Researcher: A phenylalanine sits in the middle of a strongly basic loop on this target, with arginines and lysines on both sides of it. The protein is the CRISPR-associated endoribonuclease Cas2 from Candidatus Lokiarchaeota archaeon, and the binder is a 73-residue miniprotein. Here are the two sequences.

Target: MFIITYDISNEKRLKNIAKICESYLIRVQKSVFEGDLTKSQLHILQEKLTKTMDKEEDSIIIYFVARASFKRKKAYGKNVEDPYLII

Starting design: MIEEYKEILELINEMMEAVLKFHDVAMRVAYEQGESREVKIAIMEFAAESLVPLYDLGSEVQEALEEEEEKEN

Predicted complex (target, then binder):
Amino acid sequence: MFIITYDISNEKRLKNIAKICESYLIRVQKSVFEGDLTKSQLHILQEKLTKTMDKEEDSIIIYFVARASFKRKKAYGKNVEDPYLII
Amino acid sequence: MIEEYKEILELINEMMEAVLKFHDVAMRVAYEQGESREVKIAIMEFAAESLVPLYDLGSEVQEALEEEEEKEN
């Protein structure tokens, strides 16, 4: 499982980065995503993020979690996108 | 032990939610105060790094709970 957090300084890039992350992962906070990725999905995701970000203004951090059989419970607000998982 | 493990998992989940809220609030405050990019990265790293051991511990407790449930079945 992977955790991605980002700080994007431009609204257009922010929208595009969020859309890219939503294609592969589940949003758990405003700028925090998590989920499982295959090796090829991770590679494609990294390429798309790198192409879209401004490396001088933006920051994207990806963490790997080896043991993630536990599913966190999610608190859902009216603006939480696509919350399929309620535990 | 089943109920105790479930209670621990619930507490771990609450801690994870608190870390995520910390990230959201801390990033907003950093932006409003004009903090450096390095400060914002530190907040992002701390939040993600705090979630990792919570997932690891939660996975261990979940596995223990499943073992206890198998003994009941």
């Amino acid at each position: 499982m992977f955790i991605i957090t980002y700080d994007i300084s431009n609204e257009k890039r922010l929208k595009n980065i969020a859309k890219i992350c939503e294609s592969y992962l589940i949003r758990v906070q405003k700028s925090v995503f998590e989920g499982d990725l295959t090796k090829s999905q991770l590679h494609i995701l990294q390429e798309k993020l790198t192409k879209t970000m401004d490396k001088e203004e933006d920051s994207i951090i990806i963490y790997f979690v080896a043991r993630a059989s536990f599913k966190r419970k999610k608190a859902y607000g009216k603006n939480v996108e696509d919350p399929y998982l309620i535990i | 032990m089943i109920e105790e493990y479930k209670e621990i998992l619930e507490l771990i989940n609450e801690m994870m939610e608190a870390v995520l809220k910390f990230h959201d609030v801390a990033m907003r405050v950093a932006y409003e105060q004009g903090e450096s990019r390095e400060v914002k990265i530190a907040i992002m790293e701390f939040a993600a790094e705090s979630l990792v051991p919570l997932y690891d511990l939660g996975s261990e407790v979940q596995e223990a709970l499943e073992e206890e449930e198998e003994k009941e079945n």

Modeller: That phenylalanine is target F70, with R67, K71, R72 and K73 close by. Binder helix 1 lays L9, I12 and M16 against F70, while helix 2 runs along the target's strands. Structures and outcomes alike are computed, not measured: they are in silico predictions of binding, taken from a model's score for the interface.

Researcher: I start at that loop. N13, on binder helix 1, packs against target R72 and K73 and hydrogen-bonds to the backbone of K73. Is the N13K mutant better, worse or the same as the reference for binding the target?

Modeller: Worse, by the prediction, so the starting design stays the reference. The model finds no pose it trusts, so no new contacts can be read. A likely reason is charge: lysine brings another positive group to a spot that already holds R72 and K73.

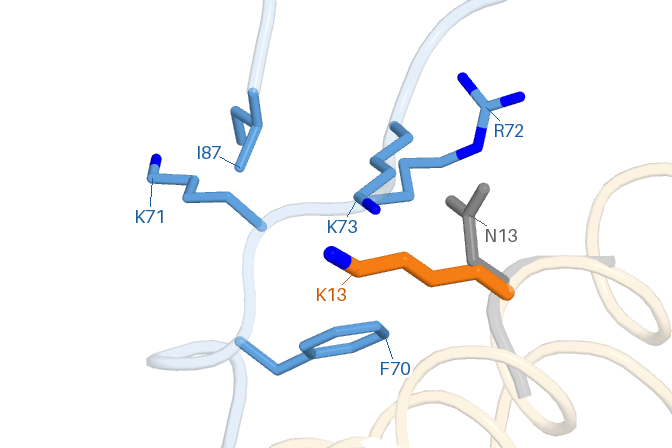
N13K laid onto the earlier design's pose, with the old side chain gray, the new one orange and target residues F70, K71, R72 and K73 among those in blue. Throughout, dashed lines are the polar contacts of just the one model drawn; only those that persist from model to model count as bonds in the text.

Researcher: One turn further along helix 1, E17 forms a salt bridge with target R72. What is the predicted consequence of E17H for target engagement?

Modeller: Probably weaker engagement, and the reference is unchanged. Again the mutant has no dependable pose. Histidine lacks glutamate's negative charge, so the salt bridge to R72 is presumably lost.

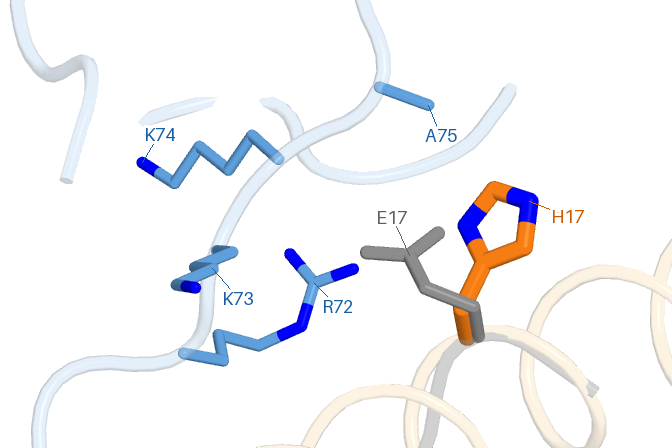
E17H laid onto the earlier design's pose, near target R72, K73 and K74.

Researcher: On helix 2, K40 only just reaches target D7. Is the K40H mutant a stronger or weaker binder than the reference?

Modeller: Weaker, the model expects, and K40 stays. The predicted pose is too uncertain to interpret. Histidine usually carries less positive charge than lysine, which suits an acidic neighbour less well, but the original contact is so slight that this explains the result only in part.

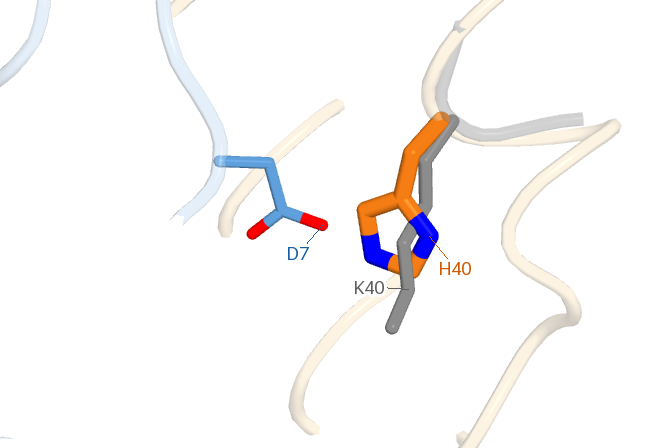
K40H laid onto the earlier design's pose, near target D7.

Researcher: Now three mutations together, N13F/Y31D/M44Y. N13 has its contacts with target R72 and K73, Y31 has no steady contact, and M44, on helix 2, packs against target T5, Y6, D7, S59 and I61. Harmful or helpful?

Modeller: Harmful, apparently, on the prediction, and none of the three is kept. No reliable arrangement emerges, and the blame can't be divided among them. One plausible contributor is phenylalanine at 13, which has no polar group to replace asparagine's hydrogen bond.

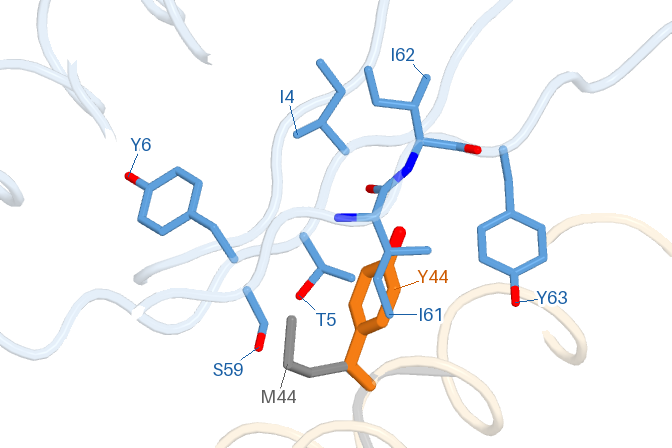
M44Y laid onto the earlier design's pose, near target T5, Y6, S59, I61 and Y63.

Researcher: Another triple, L20Y/Y55R/D56G. L20 packs on target V28, Q29 and V32. Y55 touches target M1, I3, V65 and R72 and hydrogen-bonds to E34. D56 makes only light contact with V65 and R67. Is this mutant predicted to be better, worse or the same as the reference?

Modeller: Worse, as predicted, so the starting design is still the reference. The model can't place this mutant with confidence, and the three effects can't be separated. Arginine at 55 would put a positive charge near target R72, which may be part of the problem.

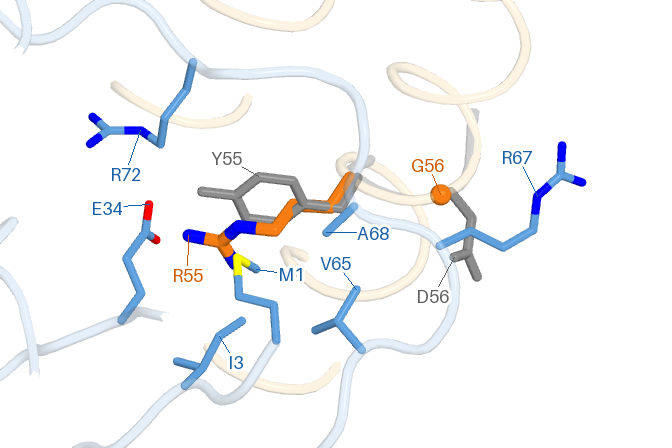
Y55R and D56G laid onto the earlier design's pose, near target M1, I3, E34, V65, R67 and R72.

Researcher: In the middle of helix 2, A48 packs on target Y63. What does A48G probably do to engagement?

Modeller: It probably strengthens it, so A48G is carried forward into a new reference. G48 itself hardly meets Y63, but binder V52 now packs there, Y31 packs on target D7, and R37 packs on target E57. The hydrogen bond from E49 to Y63 is lost. Perhaps the smaller residue lets its neighbours settle closer to the target.

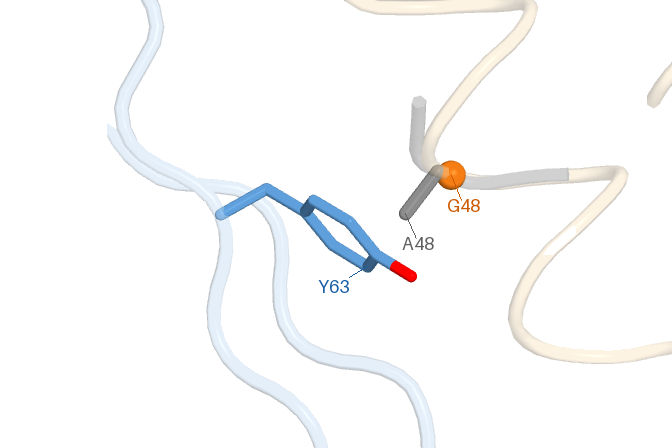
A48G beside target Y63.

Researcher: Next is R37K/G48A/S59A, all on helix 2. R37 hydrogen-bonds to the backbone of target K55, E56 and D58 and to S59, and packs on E57. G48 has little contact with Y63. Binder S59 hydrogen-bonds to target S69 and to the backbone of R67, S69 and F70. Stronger or weaker than the reference?

Modeller: Much weaker, according to the model, and the reference keeps R37, G48 and S59. No trustworthy pose is found. G48A undoes a favourable mutation, but the drop is large, so the others may well contribute. Alanine at 59, for one, has no hydroxyl for those hydrogen bonds.

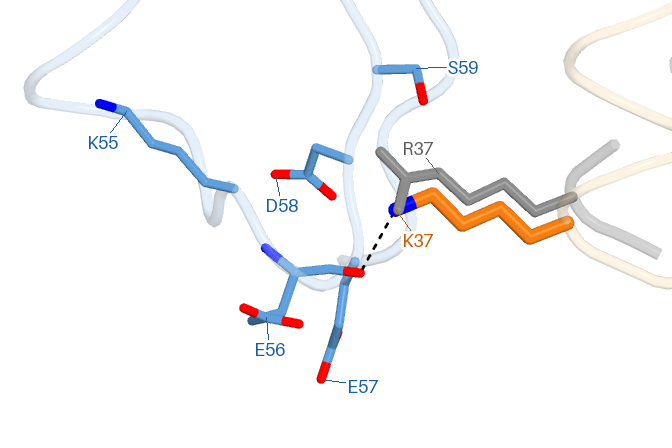
R37K near target K55, E56, E57, D58 and S59.

Researcher: Back on helix 1, M16 packs on target F70 and R72. Is M16Y harmful or helpful?

Modeller: Harmful, apparently, and the predicted loss is large. M16 stays in the reference. The mutant's pose is unresolved, and the contacts don't explain so big a drop. Tyrosine's greater bulk may simply not fit in this version of the binder.

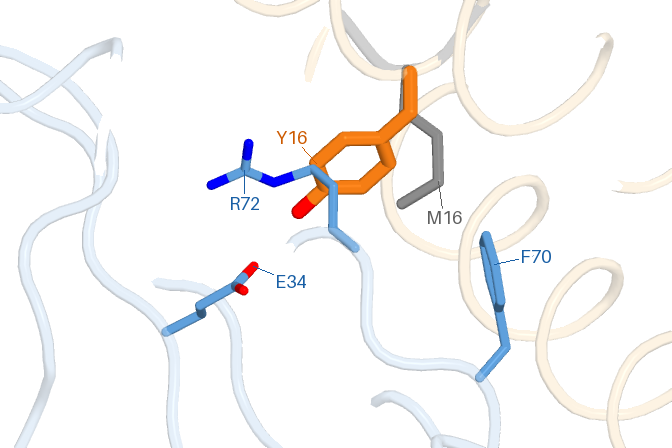
M16Y laid onto the earlier design's pose, near target E34, F70 and R72.

Researcher: M44 comes up alone this time, as M44Q. It still packs on target T5, Y6, D7, S59 and I61. Better, worse or the same as the reference?

Modeller: Far worse, in the prediction, so M44 remains. The model doesn't commit to a binding arrangement. Glutamine is polar where methionine is greasy, and it probably pays a price for being buried near I61.

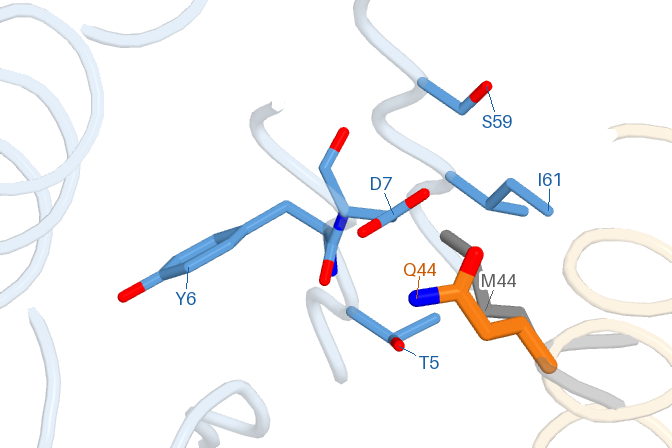
M44Q laid onto the earlier design's pose, near target T5, Y6, D7, S59 and I61.

Researcher: E49, also on helix 2, packs on target Y63. What is the predicted consequence of E49V?

Modeller: Probably no change in engagement, and the reference keeps E49. V49 has only a faint contact with Y63. The glutamate's packing there seems to contribute little, so losing most of it costs little.

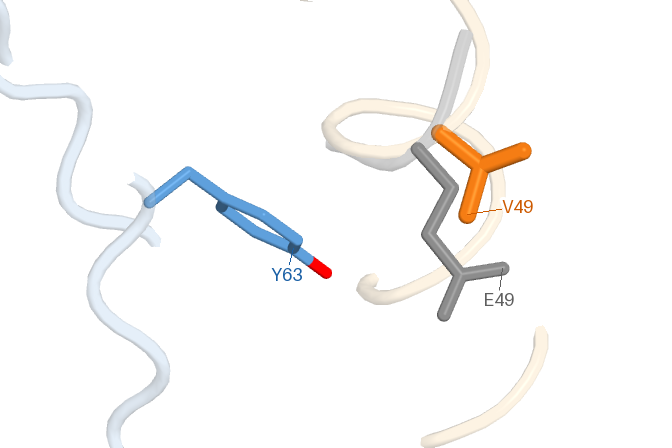
E49V beside target Y63.

Researcher: On helix 1, H23 packs on target V32. Would H23Y bind more strongly or more weakly than the reference?

Modeller: Much more weakly, by the model's estimate, and H23 stays. There is no firm pose to examine. Tyrosine is larger than histidine and may crowd the site, though a single contact with V32 is thin evidence for such a large effect.

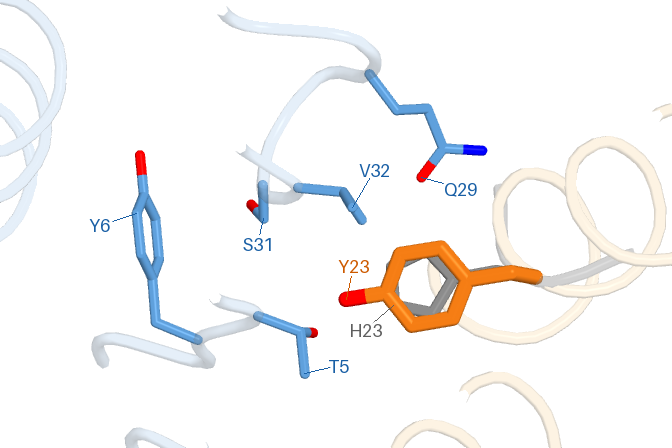
H23Y laid onto the earlier design's pose, near target T5, Y6, Q29 and V32.

Researcher: D56, late in helix 2, has slight contact with target V65 and R67. Is D56E harmful or helpful?

Modeller: Helpful, apparently, as a prediction, so D56E joins A48G in the new reference. E56 hydrogen-bonds to the backbone of target A66, and binder Y55 gains a hydrogen bond to target R72, while Q62 loses its packing on F70. Glutamate keeps the negative charge on a longer side chain, which probably gives it the reach.

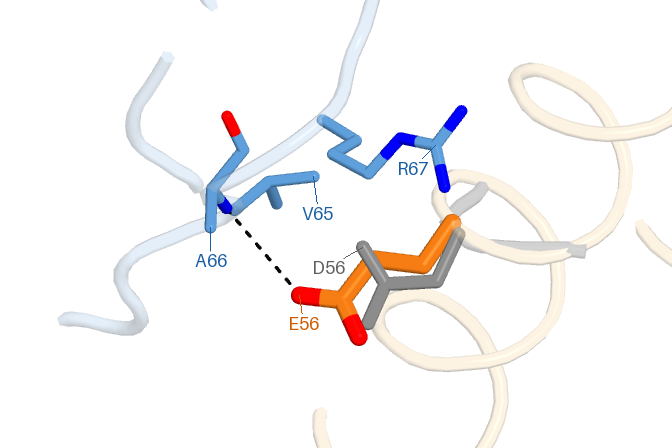
D56E near target V65, A66 and R67.

Researcher: Now M16Y/Y31R/K40R. M16 packs on target F70 and R72, Y31 packs on and hydrogen-bonds to target D7, and K40 packs on D7. Is this mutant better, worse or the same as the reference?

Modeller: Far better, the model predicts, and all three mutations are carried forward. R31 and R40 both form salt bridges with D7, and R31 also hydrogen-bonds to target S9 and the backbone of I8. Y16 hydrogen-bonds to target E34 and packs on R72. Some packing by R37, I41 and E49 is lost. Two positive charges facing an acidic residue are a likely source of the gain, but the mutations arrive together, so none can claim it. M16Y alone, in an earlier reference without D56E, is predicted to be far worse.

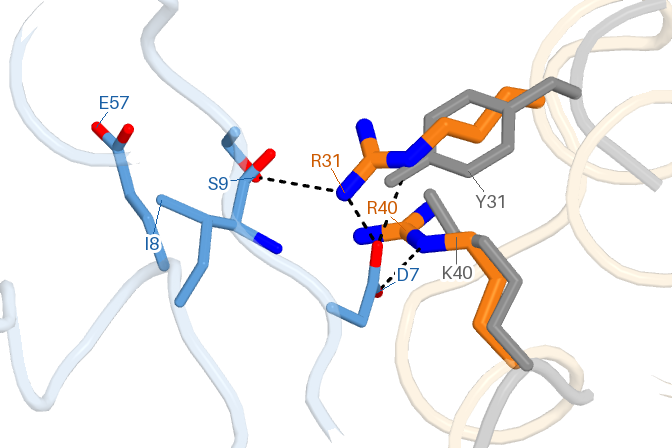
Y31R and K40R near target D7, I8, S9 and E57.

Researcher: L51, on helix 2, packs on target I3. What does L51M probably do?

Modeller: It probably weakens engagement, and by a lot, so L51 stays. The pose is not dependable. Methionine is hydrophobic too, so the listed contact doesn't account for the size of the loss. A difference in side-chain shape is only a guess.

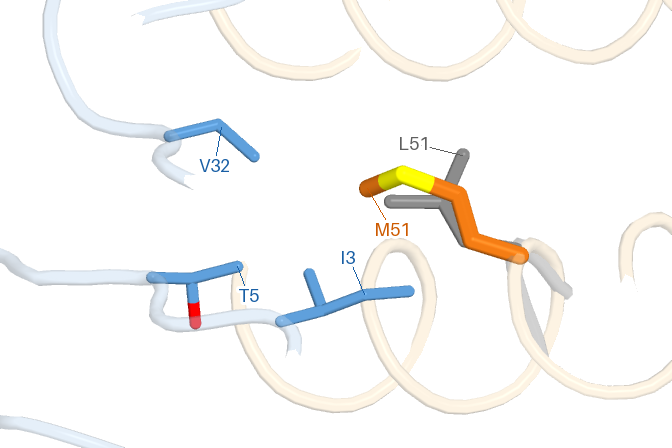
L51M laid onto the earlier design's pose, near target I3, T5 and V32.

Researcher: Next, L20Y/S59A/Q62E. L20 packs on target V28, Q29 and V32. Binder S59 hydrogen-bonds to the backbone of target R67, S69 and F70. Q62 packs on S69, F70 and K71 and hydrogen-bonds to the backbone of K71. Stronger or weaker than the reference?

Modeller: Much weaker, on the computed score, and all three original residues stay. The model offers no convincing pose, and the shares can't be separated. The missing hydroxyl at 59 is again a reasonable suspect.

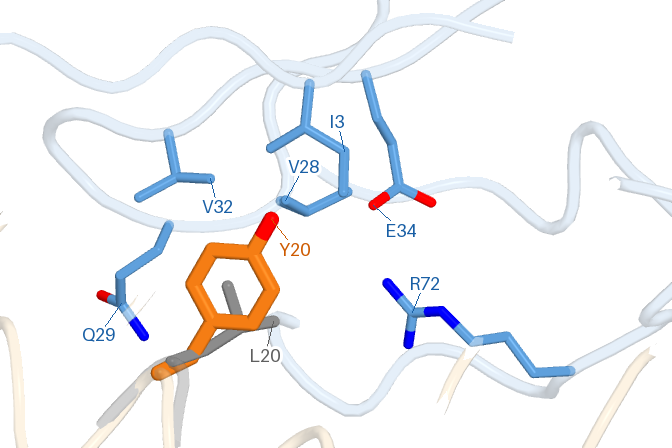
L20Y laid onto the earlier design's pose, near target V28, Q29, V32 and E34.

Researcher: Y16 now hydrogen-bonds to target E34 and packs on R72. Is Y16Q harmful or helpful?

Modeller: Harmful, apparently, with a large predicted loss, so Y16 stays. Here the pose can be read: Q16 still packs on R72 but no longer bonds to E34, and N13 loses its hydrogen bond to R72. L20 gains a backbone hydrogen bond to Q29, which doesn't make up for it. Glutamine has no aromatic ring, and that is probably part of what is missed.

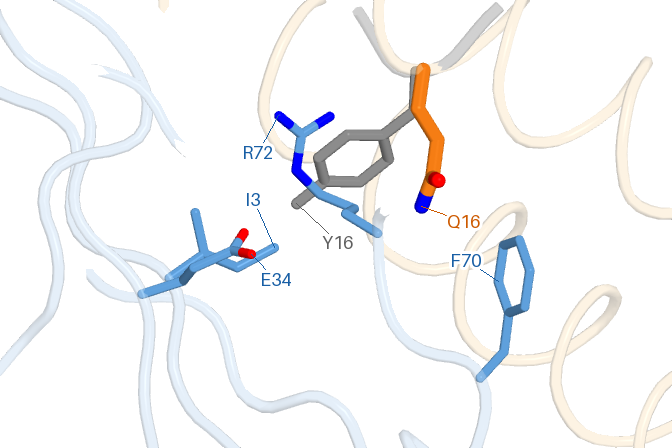
Y16Q near target I3, E34, F70 and R72.

Researcher: Near the end of helix 2, E60 packs on target R67 and forms a salt bridge with it. Is E60L better, worse or the same as the reference?

Modeller: About the same, by the prediction, and the reference keeps E60. L60 still packs on R67 without the salt bridge. Binder E63 also pairs with R67, which may be why the lost charge matters so little.

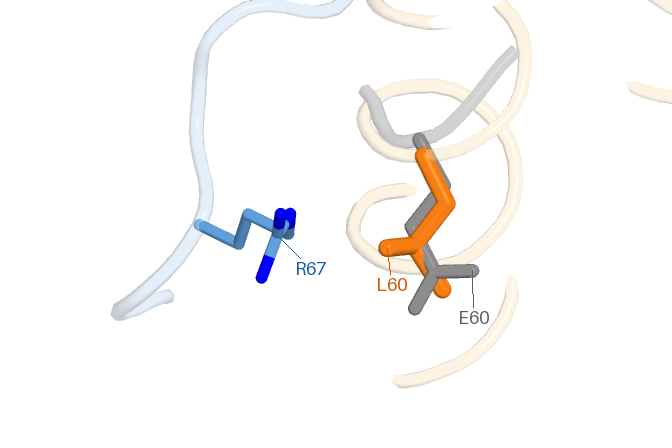
E60L beside target R67.

Researcher: Which design stands as the overall best?

Modeller: The one carrying M16Y/Y31R/K40R/A48G/D56E, predicted to be a far stronger binder than the starting design.

Best design: MIEEYKEILELINEMYEAVLKFHDVAMRVAREQGESREVRIAIMEFAGESLVPLYELGSEVQEALEEEEEKEN

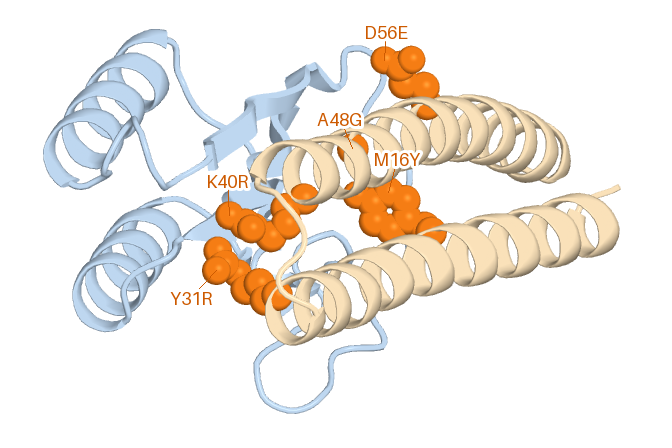
The whole final complex, with the target pale blue, the binder pale orange and the side chains that differ from the start shown as orange spheres.

Researcher: So what does this target want from a binder?

Modeller: The predictions favor matching charge to each patch. Around the basic loop they favor an acid at 17 facing R72, and they disfavor extra positive charge at 13. At target D7 they favor arginines at 31 and 40, with the caution that these arrive together with Y16. Histidine at 40 does worse than lysine.

Position 16 depends on context. Tyrosine looks poor alone in the earlier design, yet in the final one replacing it with glutamine is costly.

Against the strands, the predictions favor hydrophobic side chains: methionine at 44, where glutamine fails, and leucine at 51, where even methionine fails for reasons the contacts don't show. Leucine at 20 looks worth keeping too, though tyrosine there is tested only in company. Histidine at 23 is better left alone.

On helix 2, they favor glycine at 48 and glutamate at 56. Serine at 59 and arginine at 37 make many hydrogen bonds and are probably best kept, but their replacements are seen only in combinations. Positions 49 and 60 look tolerant: valine and leucine there change little, so they are the freer places to vary.